Scientist: The target is a bacterial secondary thiamine-phosphate synthase enzyme.

Target sequence: MICKTHIIDVRSDNEDEMINITSRVSRLIQDSGVTEGEVILFVPHTTAAITINENADPDVKDDMLLGLRRTFPRDKDYIHNEGNSHAHIKSSVIGVEKTILISKREMILGIWQAIYFMEFDGPRNRKLVVRISGK

Starting minibinder: HLSRSERERRERELKELERQAIVLLKEMHRQFQAGELPAGDDDAPVTKEFRRVAEEVREKHGEDEYQNRMYSYKRIFR

Predicted starting complex, target first:
Amino acid sequence: MICKTHIIDVRSDNEDEMINITSRVSRLIQDSGVTEGEVILFVPHTTAAITINENADPDVKDDMLLGLRRTFPRDKDYIHNEGNSHAHIKSSVIGVEKTILISKREMILGIWQAIYFMEFDGPRNRKLVVRISGK
Amino acid sequence: HLSRSERERRERELKELERQAIVLLKEMHRQFQAGELPAGDDDAPVTKEFRRVAEEVREKHGEDEYQNRMYSYKRIFR
Repeated sequence: MICKTHIIDVRSDNEDEMINITSRVSRLIQDSGVTEGEVILFVPHTTAAITINENADPDVKDDMLLGLRRTFPRDKDYIHNEGNSHAHIKSSVIGVEKTILISKREMILGIWQAIYFMEFDGPRNRKLVVRISGK
Repeated sequence: HLSRSERERRERELKELERQAIVLLKEMHRQFQAGELPAGDDDAPVTKEFRRVAEEVREKHGEDEYQNRMYSYKRIFR
């Protein structure tokens, strides 16, 4: 049984951003030697998140960020001193953890699915925890 | 160290390359499902064009973006 935990850096360059990290996670899985198991992705930040969504049409990312901005806009009535309550809300709504099954050394993802680190309060240097477990 | 306008231009460039790549990946997928494209046929026209686009991604936007494109490519043949 293998259990390996990695902490990797994820840089964002914009206030909000969806960053495709699929190949980076895949590389860690390949290097781990796990053939059957799971990977856990954890975002140790209160203003970022992790999701799995389409990589086929790049407009989907833009529409997702637009939709989130419209649904959870900045609002002067929020009392948090840093003025980023919208980012805290988006982080909590999307979530900070995803688990993906591993079979035959590969993540079980749909053909057009990708893993996105979601930045809501950038630009920043962020961390992502990647735990790979199995046989 | 890039200015805002340079970052925005590079982001638009990457997005255009992503659009080119996904059109090619969808066509490769269609051909594979139809039995018209054997796995590993690097000489097929659609595959050669995809690799050209992916290499442009590598040269202009780095290894991680290249590997994201190649990850999708590998899954076509599953």

Colleague: All structures and changes in binding here are computed, not measured.

Scientist: The first design changes binder Arg7 to Met and Glu11 to Ile. Arg7 rests against target Asp13, and Glu11 hydrogen-bonds to target Asn14. What happens?

Colleague: It underperforms the starting design in silico. Met7 still meets Asp13, but Ile11 only grazes Asn14. This polar loop may prefer polar partners.

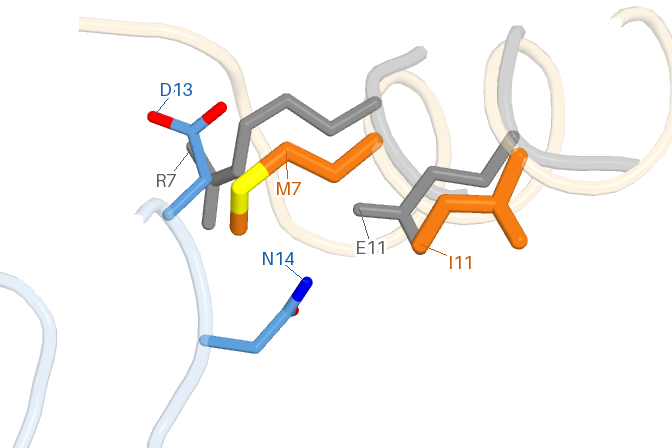
Arg7 to Met and Glu11 to Ile near target Asp13 and Asn14, with old side chains gray, new ones orange and target residues blue. In every panel, a dashed line is a polar contact in that particular model; a bond that most other predictions lack is treated as absent in the text.

Scientist: Back on the start, what about His29 to Arg with Val53 to Ile? His29 touches target Ile111 and Trp112; Val53 makes no lasting contact.

Colleague: This is expected to be a stronger binder and becomes the running best. Arg29 keeps only Ile111, Ile53 stays off the interface, and binder Ile76 gains contact with Trp112. Either substitution could be responsible.

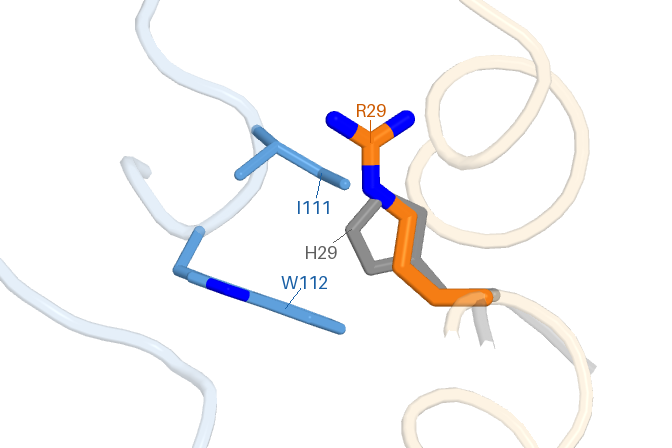
His29 to Arg beside target Ile111 and Trp112.

Scientist: Next is Arg75 to Gln, in the third helix. The arginine lies against target Leu109 and hydrogen-bonds to the backbone there and at Gly110.

Colleague: It outperforms the running best in silico and is carried forward. Gln75 gives up those bonds and leans on target Ile111. A shorter, uncharged side chain may suit this hydrophobic loop.

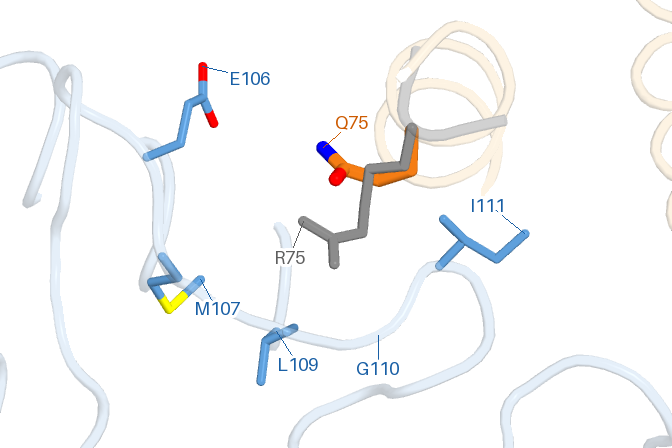
Arg75 to Gln near target Leu109, Gly110 and Ile111.

Scientist: And Ser72 to Ile? The serine hydrogen-bonds to target Asn55.

Colleague: A weaker binder is expected. Ile72 touches Asn55 and target Trp112, but the hydrogen bond goes, and binder Glu18 and Leu25 lose contacts. Its branched bulk may displace the first helix.

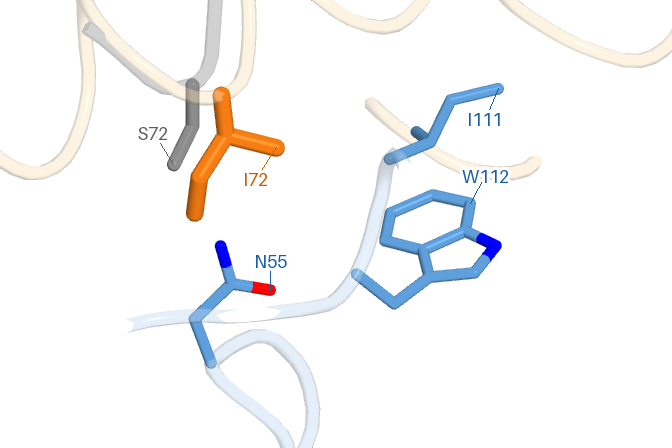
Ser72 to Ile among target Asn55, Ile111 and Trp112.

Scientist: Suppose Ser72 to Ile comes with Arg19 to Gln. Arg19 sits against target Pro58 and forms a salt bridge with Asp59.

Colleague: The pair underperforms in silico. Gln19 keeps Pro58 without the bridge, and Ile72 again reaches Trp112 as binder Leu25 loses it. Ile72 alone could account for the decline.

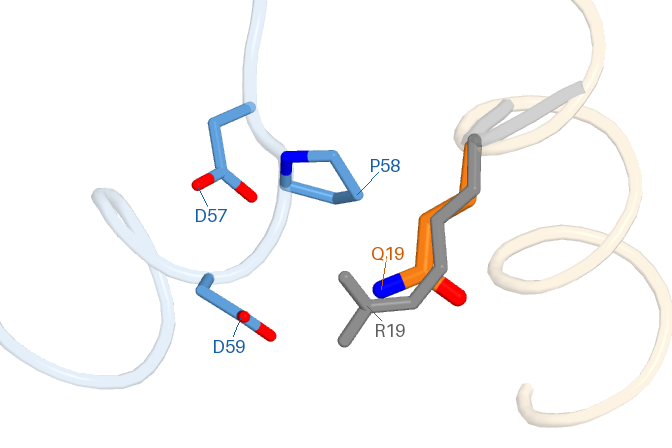
Arg19 to Gln beside target Pro58 and Asp59.

Scientist: What if Ser72 to Ile, replacing that Asn55 partner, accompanies Ala39 to Glu, in a loop with no stable target contact?

Colleague: That is expected to be a weaker binder too. Glu39 finds no partner and Ile72 sits as before, so the isoleucine is again the likely cause.

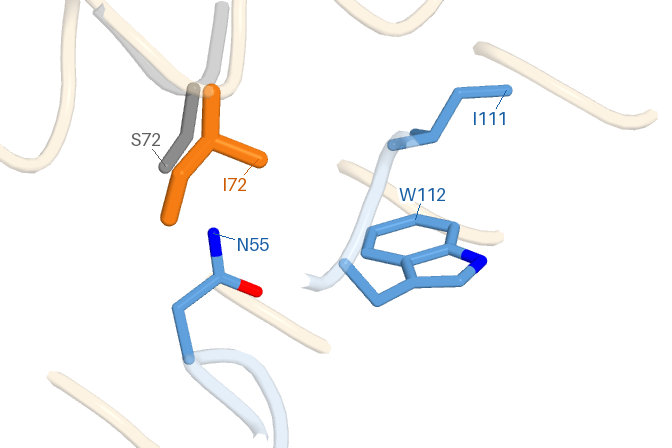
Ser72 to Ile near target Asn55 and Trp112.

Scientist: How does Arg19 to Gln fare alone, at the contact with target Pro58 and Asp59?

Colleague: It performs about the same in silico, so the running best stands. Gln19 holds Pro58 alone, which suggests the salt bridge is dispensable in this design.

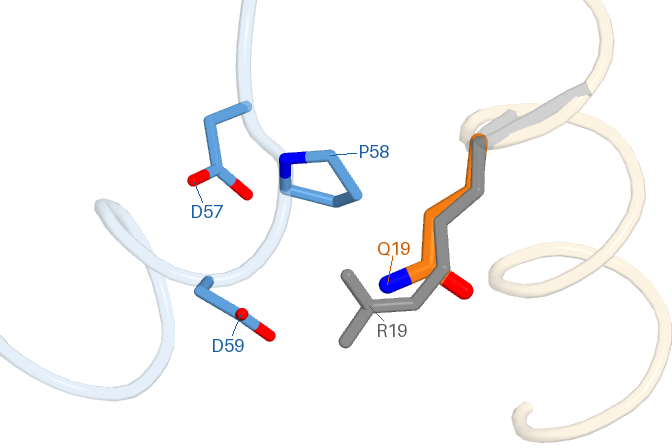
Arg19 to Gln facing target Asp57, Pro58 and Asp59.

Scientist: Now Ile22 to Leu and Leu25 to Phe. Both original residues touch target Trp112, and Ile22 also meets Ala56.

Colleague: This design underperforms in silico. Leu22 contacts Ala56 and Asp57, while Phe25 spans Ile111 and Trp112. Binder Ile76 loses Trp112 and Glu18 loses its salt bridge, so the new shapes may disturb their neighbors.

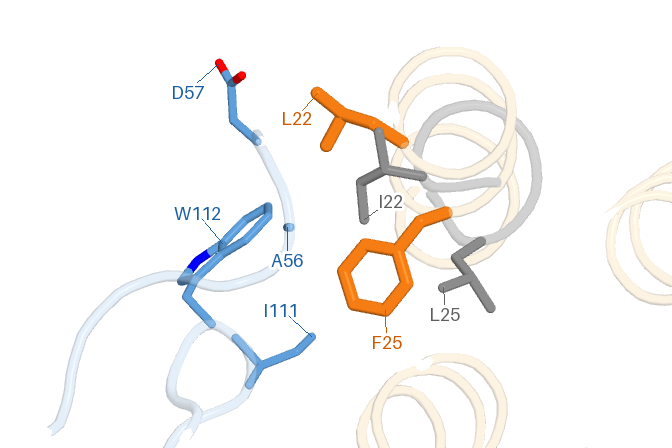
Ile22 to Leu and Leu25 to Phe near target Ala56, Asp57, Ile111 and Trp112.

Scientist: What about Asn68 to Leu with Arg78 to Val? Asn68 hydrogen-bonds to the backbone of target Asn20 and Ser23, and to the Ser23 side chain. Arg78 just brushes target Met107.

Colleague: It is expected to be a much weaker binder, and no reliable bound arrangement emerges. Leucine's side chain cannot make those hydrogen bonds, which is the likelier cause, though Val78 may contribute.

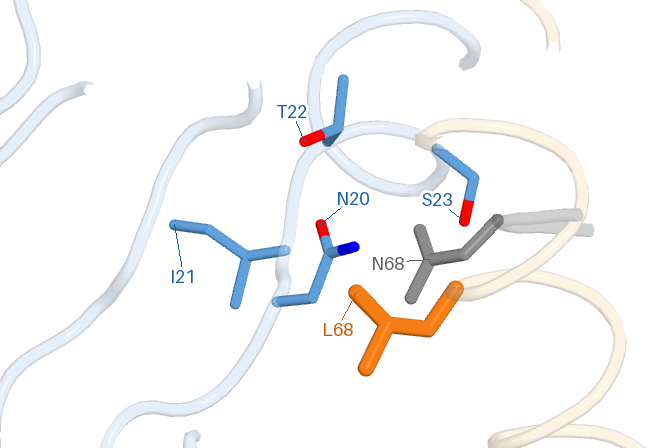
Asn68 to Leu, overlaid on the earlier pose, near target Asn20 and Ser23.

Scientist: Then Ile22 to Val with Ser72 to Glu? Ile22 touches target Ala56 and Trp112, and Ser72 bonds to Asn55.

Colleague: Together they outperform the running best in silico and are both kept. Val22 contacts only Ala56, and Glu72 rests against Asn55. Binder Asn68 adds a backbone hydrogen bond to target Ser23, and Ile76 reaches Ile111. Perhaps the smaller valine lets the helices settle better.

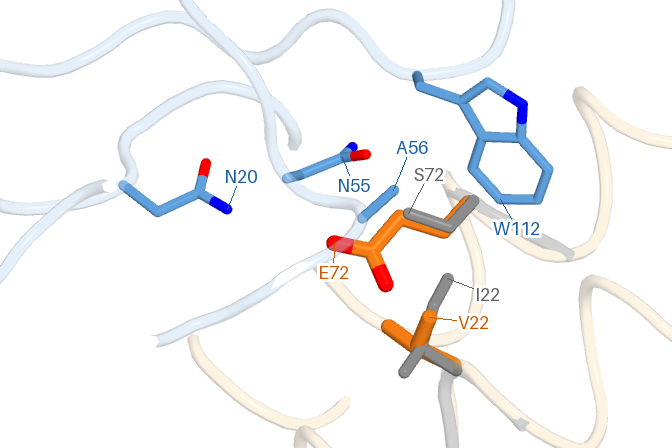
Ile22 to Val and Ser72 to Glu near target Asn55, Ala56 and Trp112.

Scientist: From there, what does Val22 to Ile do at the contact with target Ala56?

Colleague: It underperforms badly in silico, with no dependable placement on the target. Isoleucine was tolerated alongside Ser72, so its extra carbon seems to matter once Glu72 is present.

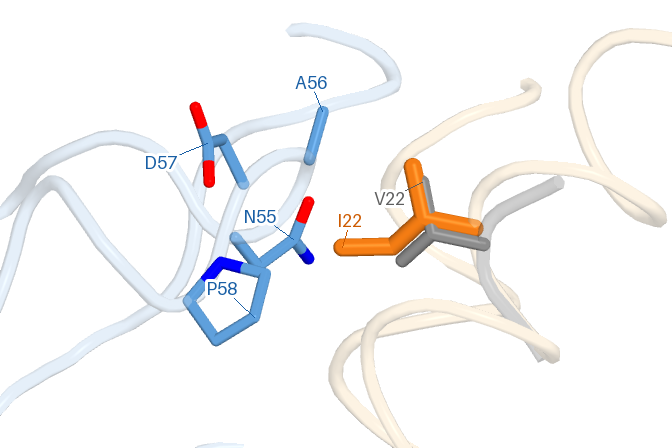
Val22 to Ile, overlaid on the earlier pose, near target Asn55 and Ala56.

Scientist: Consider Tyr71 to Leu with Glu72 to Ile. Tyr71 lies across target Thr22, Ser26 and Met107, and Glu72 against Asn55.

Colleague: A far weaker binder is expected. Leu71 touches target Thr22 and Ser23, and Ile72 adds Trp112. Despite some new contacts, binder Lys15 and Glu18 lose their salt bridges to target Asp59 and Lys61, suggesting a shift away from that charged patch.

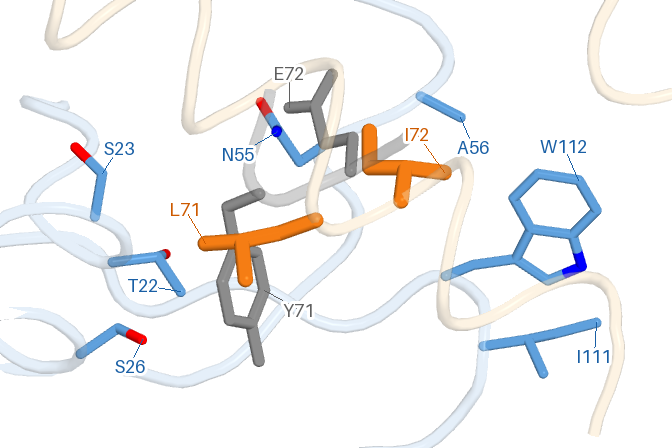
Tyr71 to Leu and Glu72 to Ile near target Thr22, Ser23, Ser26, Asn55 and Trp112.

Scientist: And Gln75 to Arg? The glutamine now only skims target Glu106 and Ile111.

Colleague: In silico it underperforms by a wide margin, and its position on the target is uncertain. Glutamine's light contacts don't explain that, but arginine may be too long or too charged here, consistent with the earlier gain from replacing it.

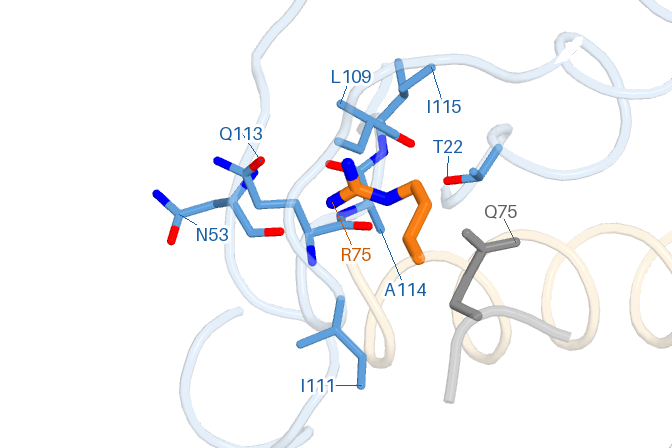
Gln75 to Arg, overlaid on the earlier pose, near target Leu109, Ile111 and Gln113.

Scientist: What does Glu72 to Ile do alone, beside target Asn55?

Colleague: It is expected to be a far weaker binder. Ile72 reaches target Trp112, but the same Lys15 and Glu18 salt bridges disappear. Added hydrophobic contact here apparently costs the fit elsewhere.

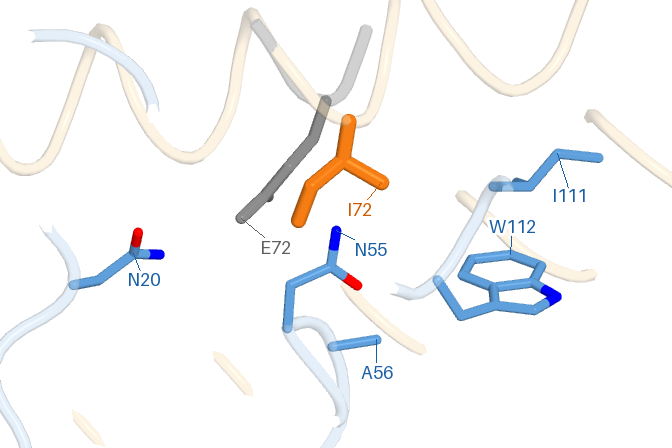
Glu72 to Ile near target Asn55, Ala56 and Trp112.

Scientist: How about Arg19 to Gln with Tyr71 to Leu? Arg19 engages target Pro58 and Asp59, and Tyr71 covers Thr22, Ser26 and Met107.

Colleague: That greatly underperforms in silico, without a trustworthy pose. I suspect the loss of tyrosine's broad ring, since Gln19 was neutral earlier, though in a different background.

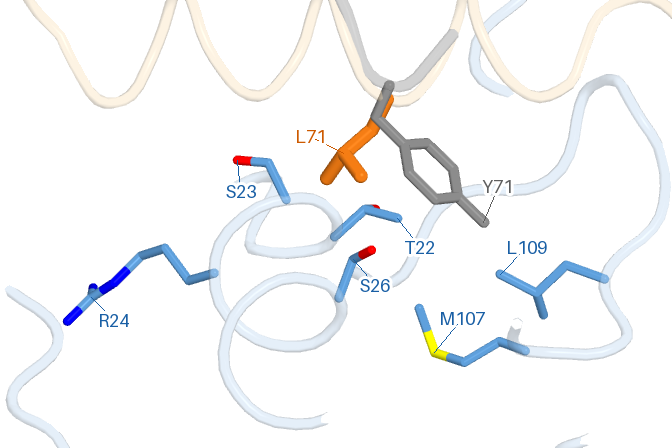
Tyr71 to Leu, overlaid on the earlier pose, near target Thr22, Ser26 and Met107.

Scientist: And Arg19 to Gln with Gln75 to Arg, changing the partner of target Asp59 and the light contact with Glu106 and Ile111?

Colleague: The expectation is a much weaker binder, with no clear binding mode. Arg75 alone does the same, so this says little about Gln19.

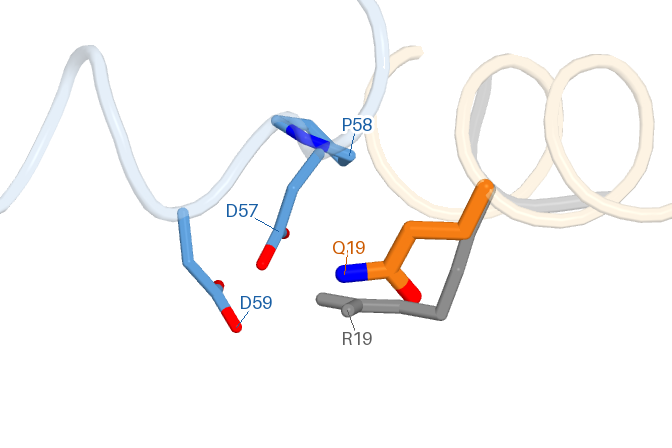
Arg19 to Gln, overlaid on the earlier pose, beside target Pro58 and Asp59.

Scientist: What of Arg19 to Gln with Glu72 to Ile, at the contacts with target Pro58, Asp59 and Asn55?

Colleague: It underperforms heavily in silico. Gln19 keeps Pro58 and hydrogen-bonds to Asp59, but Ile72 again meets Trp112 and binder Glu18 loses its bridge. The isoleucine probably dominates.

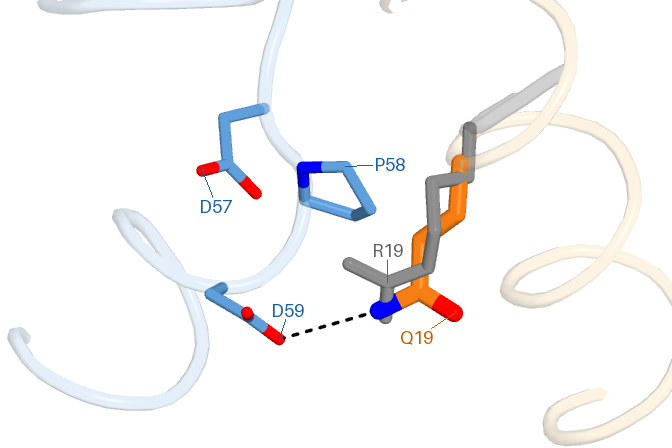
Arg19 to Gln near target Asp57, Pro58 and Asp59.

Scientist: Take Arg29 to His with Tyr71 to Leu. Arg29 touches target Ile111, while Tyr71 spans Thr22, Ser26 and Met107.

Colleague: This is expected to be a far weaker binder, and it lacks a convincing pose. Each design carrying Leu71 has fared poorly, which points to the tyrosine, but none changes it alone.

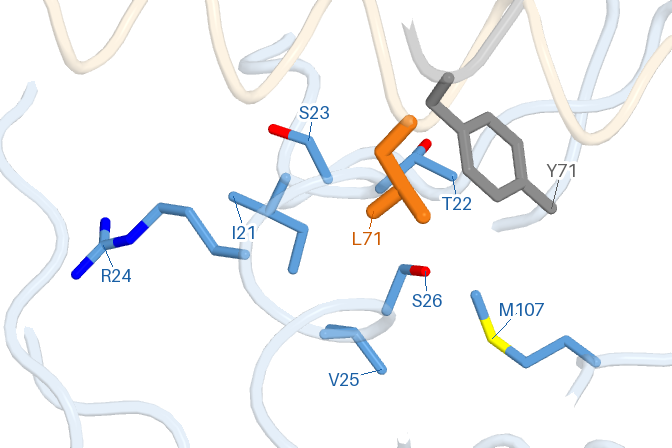
Tyr71 to Leu, overlaid on the earlier pose, facing target Thr22, Ser23, Ser26 and Met107.

Scientist: And Glu18 to Lys with Arg78 to Met? Glu18 touches target Pro58 and forms a salt bridge with Lys61; Arg78 hydrogen-bonds to the backbone of target Leu109.

Colleague: It underperforms severely in silico, with no reliable placement. Lys18 would face a like charge, and methionine's side chain cannot donate a hydrogen bond. Either could be to blame.

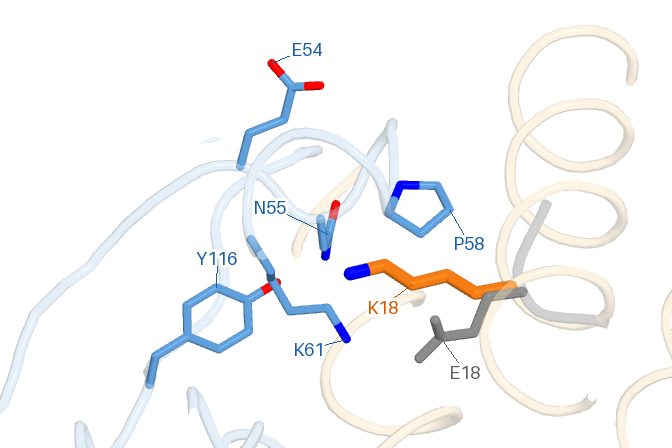
Glu18 to Lys, overlaid on the earlier pose, near target Pro58 and Lys61.

Scientist: Which design is best overall?

Colleague: The one combining Ile22 to Val, His29 to Arg, Val53 to Ile, Ser72 to Glu and Arg75 to Gln. It is expected to be a far stronger binder than the start, and its interface is predicted with confidence.

Final sequence: HLSRSERERRERELKELERQAVVLLKEMRRQFQAGELPAGDDDAPVTKEFRRIAEEVREKHGEDEYQNRMYEYKQIFR

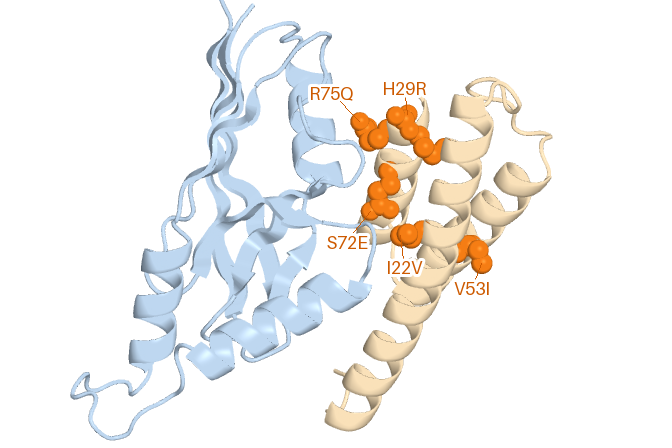
The final complex, with the target pale blue, the binder pale orange and side chains that differ from the start as orange spheres.

Scientist: So what does this target want from a binder?

Colleague: Along the first helix, the predictions favor complementary charges: Lys15 facing target Asp59 and Asp62, and Glu18 facing Lys61. Arg19 also pairs with Asp59, though glutamine served equally in an earlier design. They favor a small Val22 against target Ala56, with binder Leu25 and Lys26 on Trp112, and Arg29 and Ile76 on Ile111.

On the third helix, they favor Asn68 for hydrogen bonds to target Asn20 and Ser23, the aromatic Tyr71 over Thr22, Ser26 and Met107, a polar Glu72 beside Asn55, and a neutral Gln75. The support for Glu18, Asn68 and Tyr71 comes from paired substitutions, so it is less direct.

The predictions argue most clearly against isoleucine at binder position 72, arginine at 75, and isoleucine at 22 alongside Glu72. They also discourage trading hydrogen-bonding side chains for hydrophobic ones, or placing a positive charge opposite target Lys61.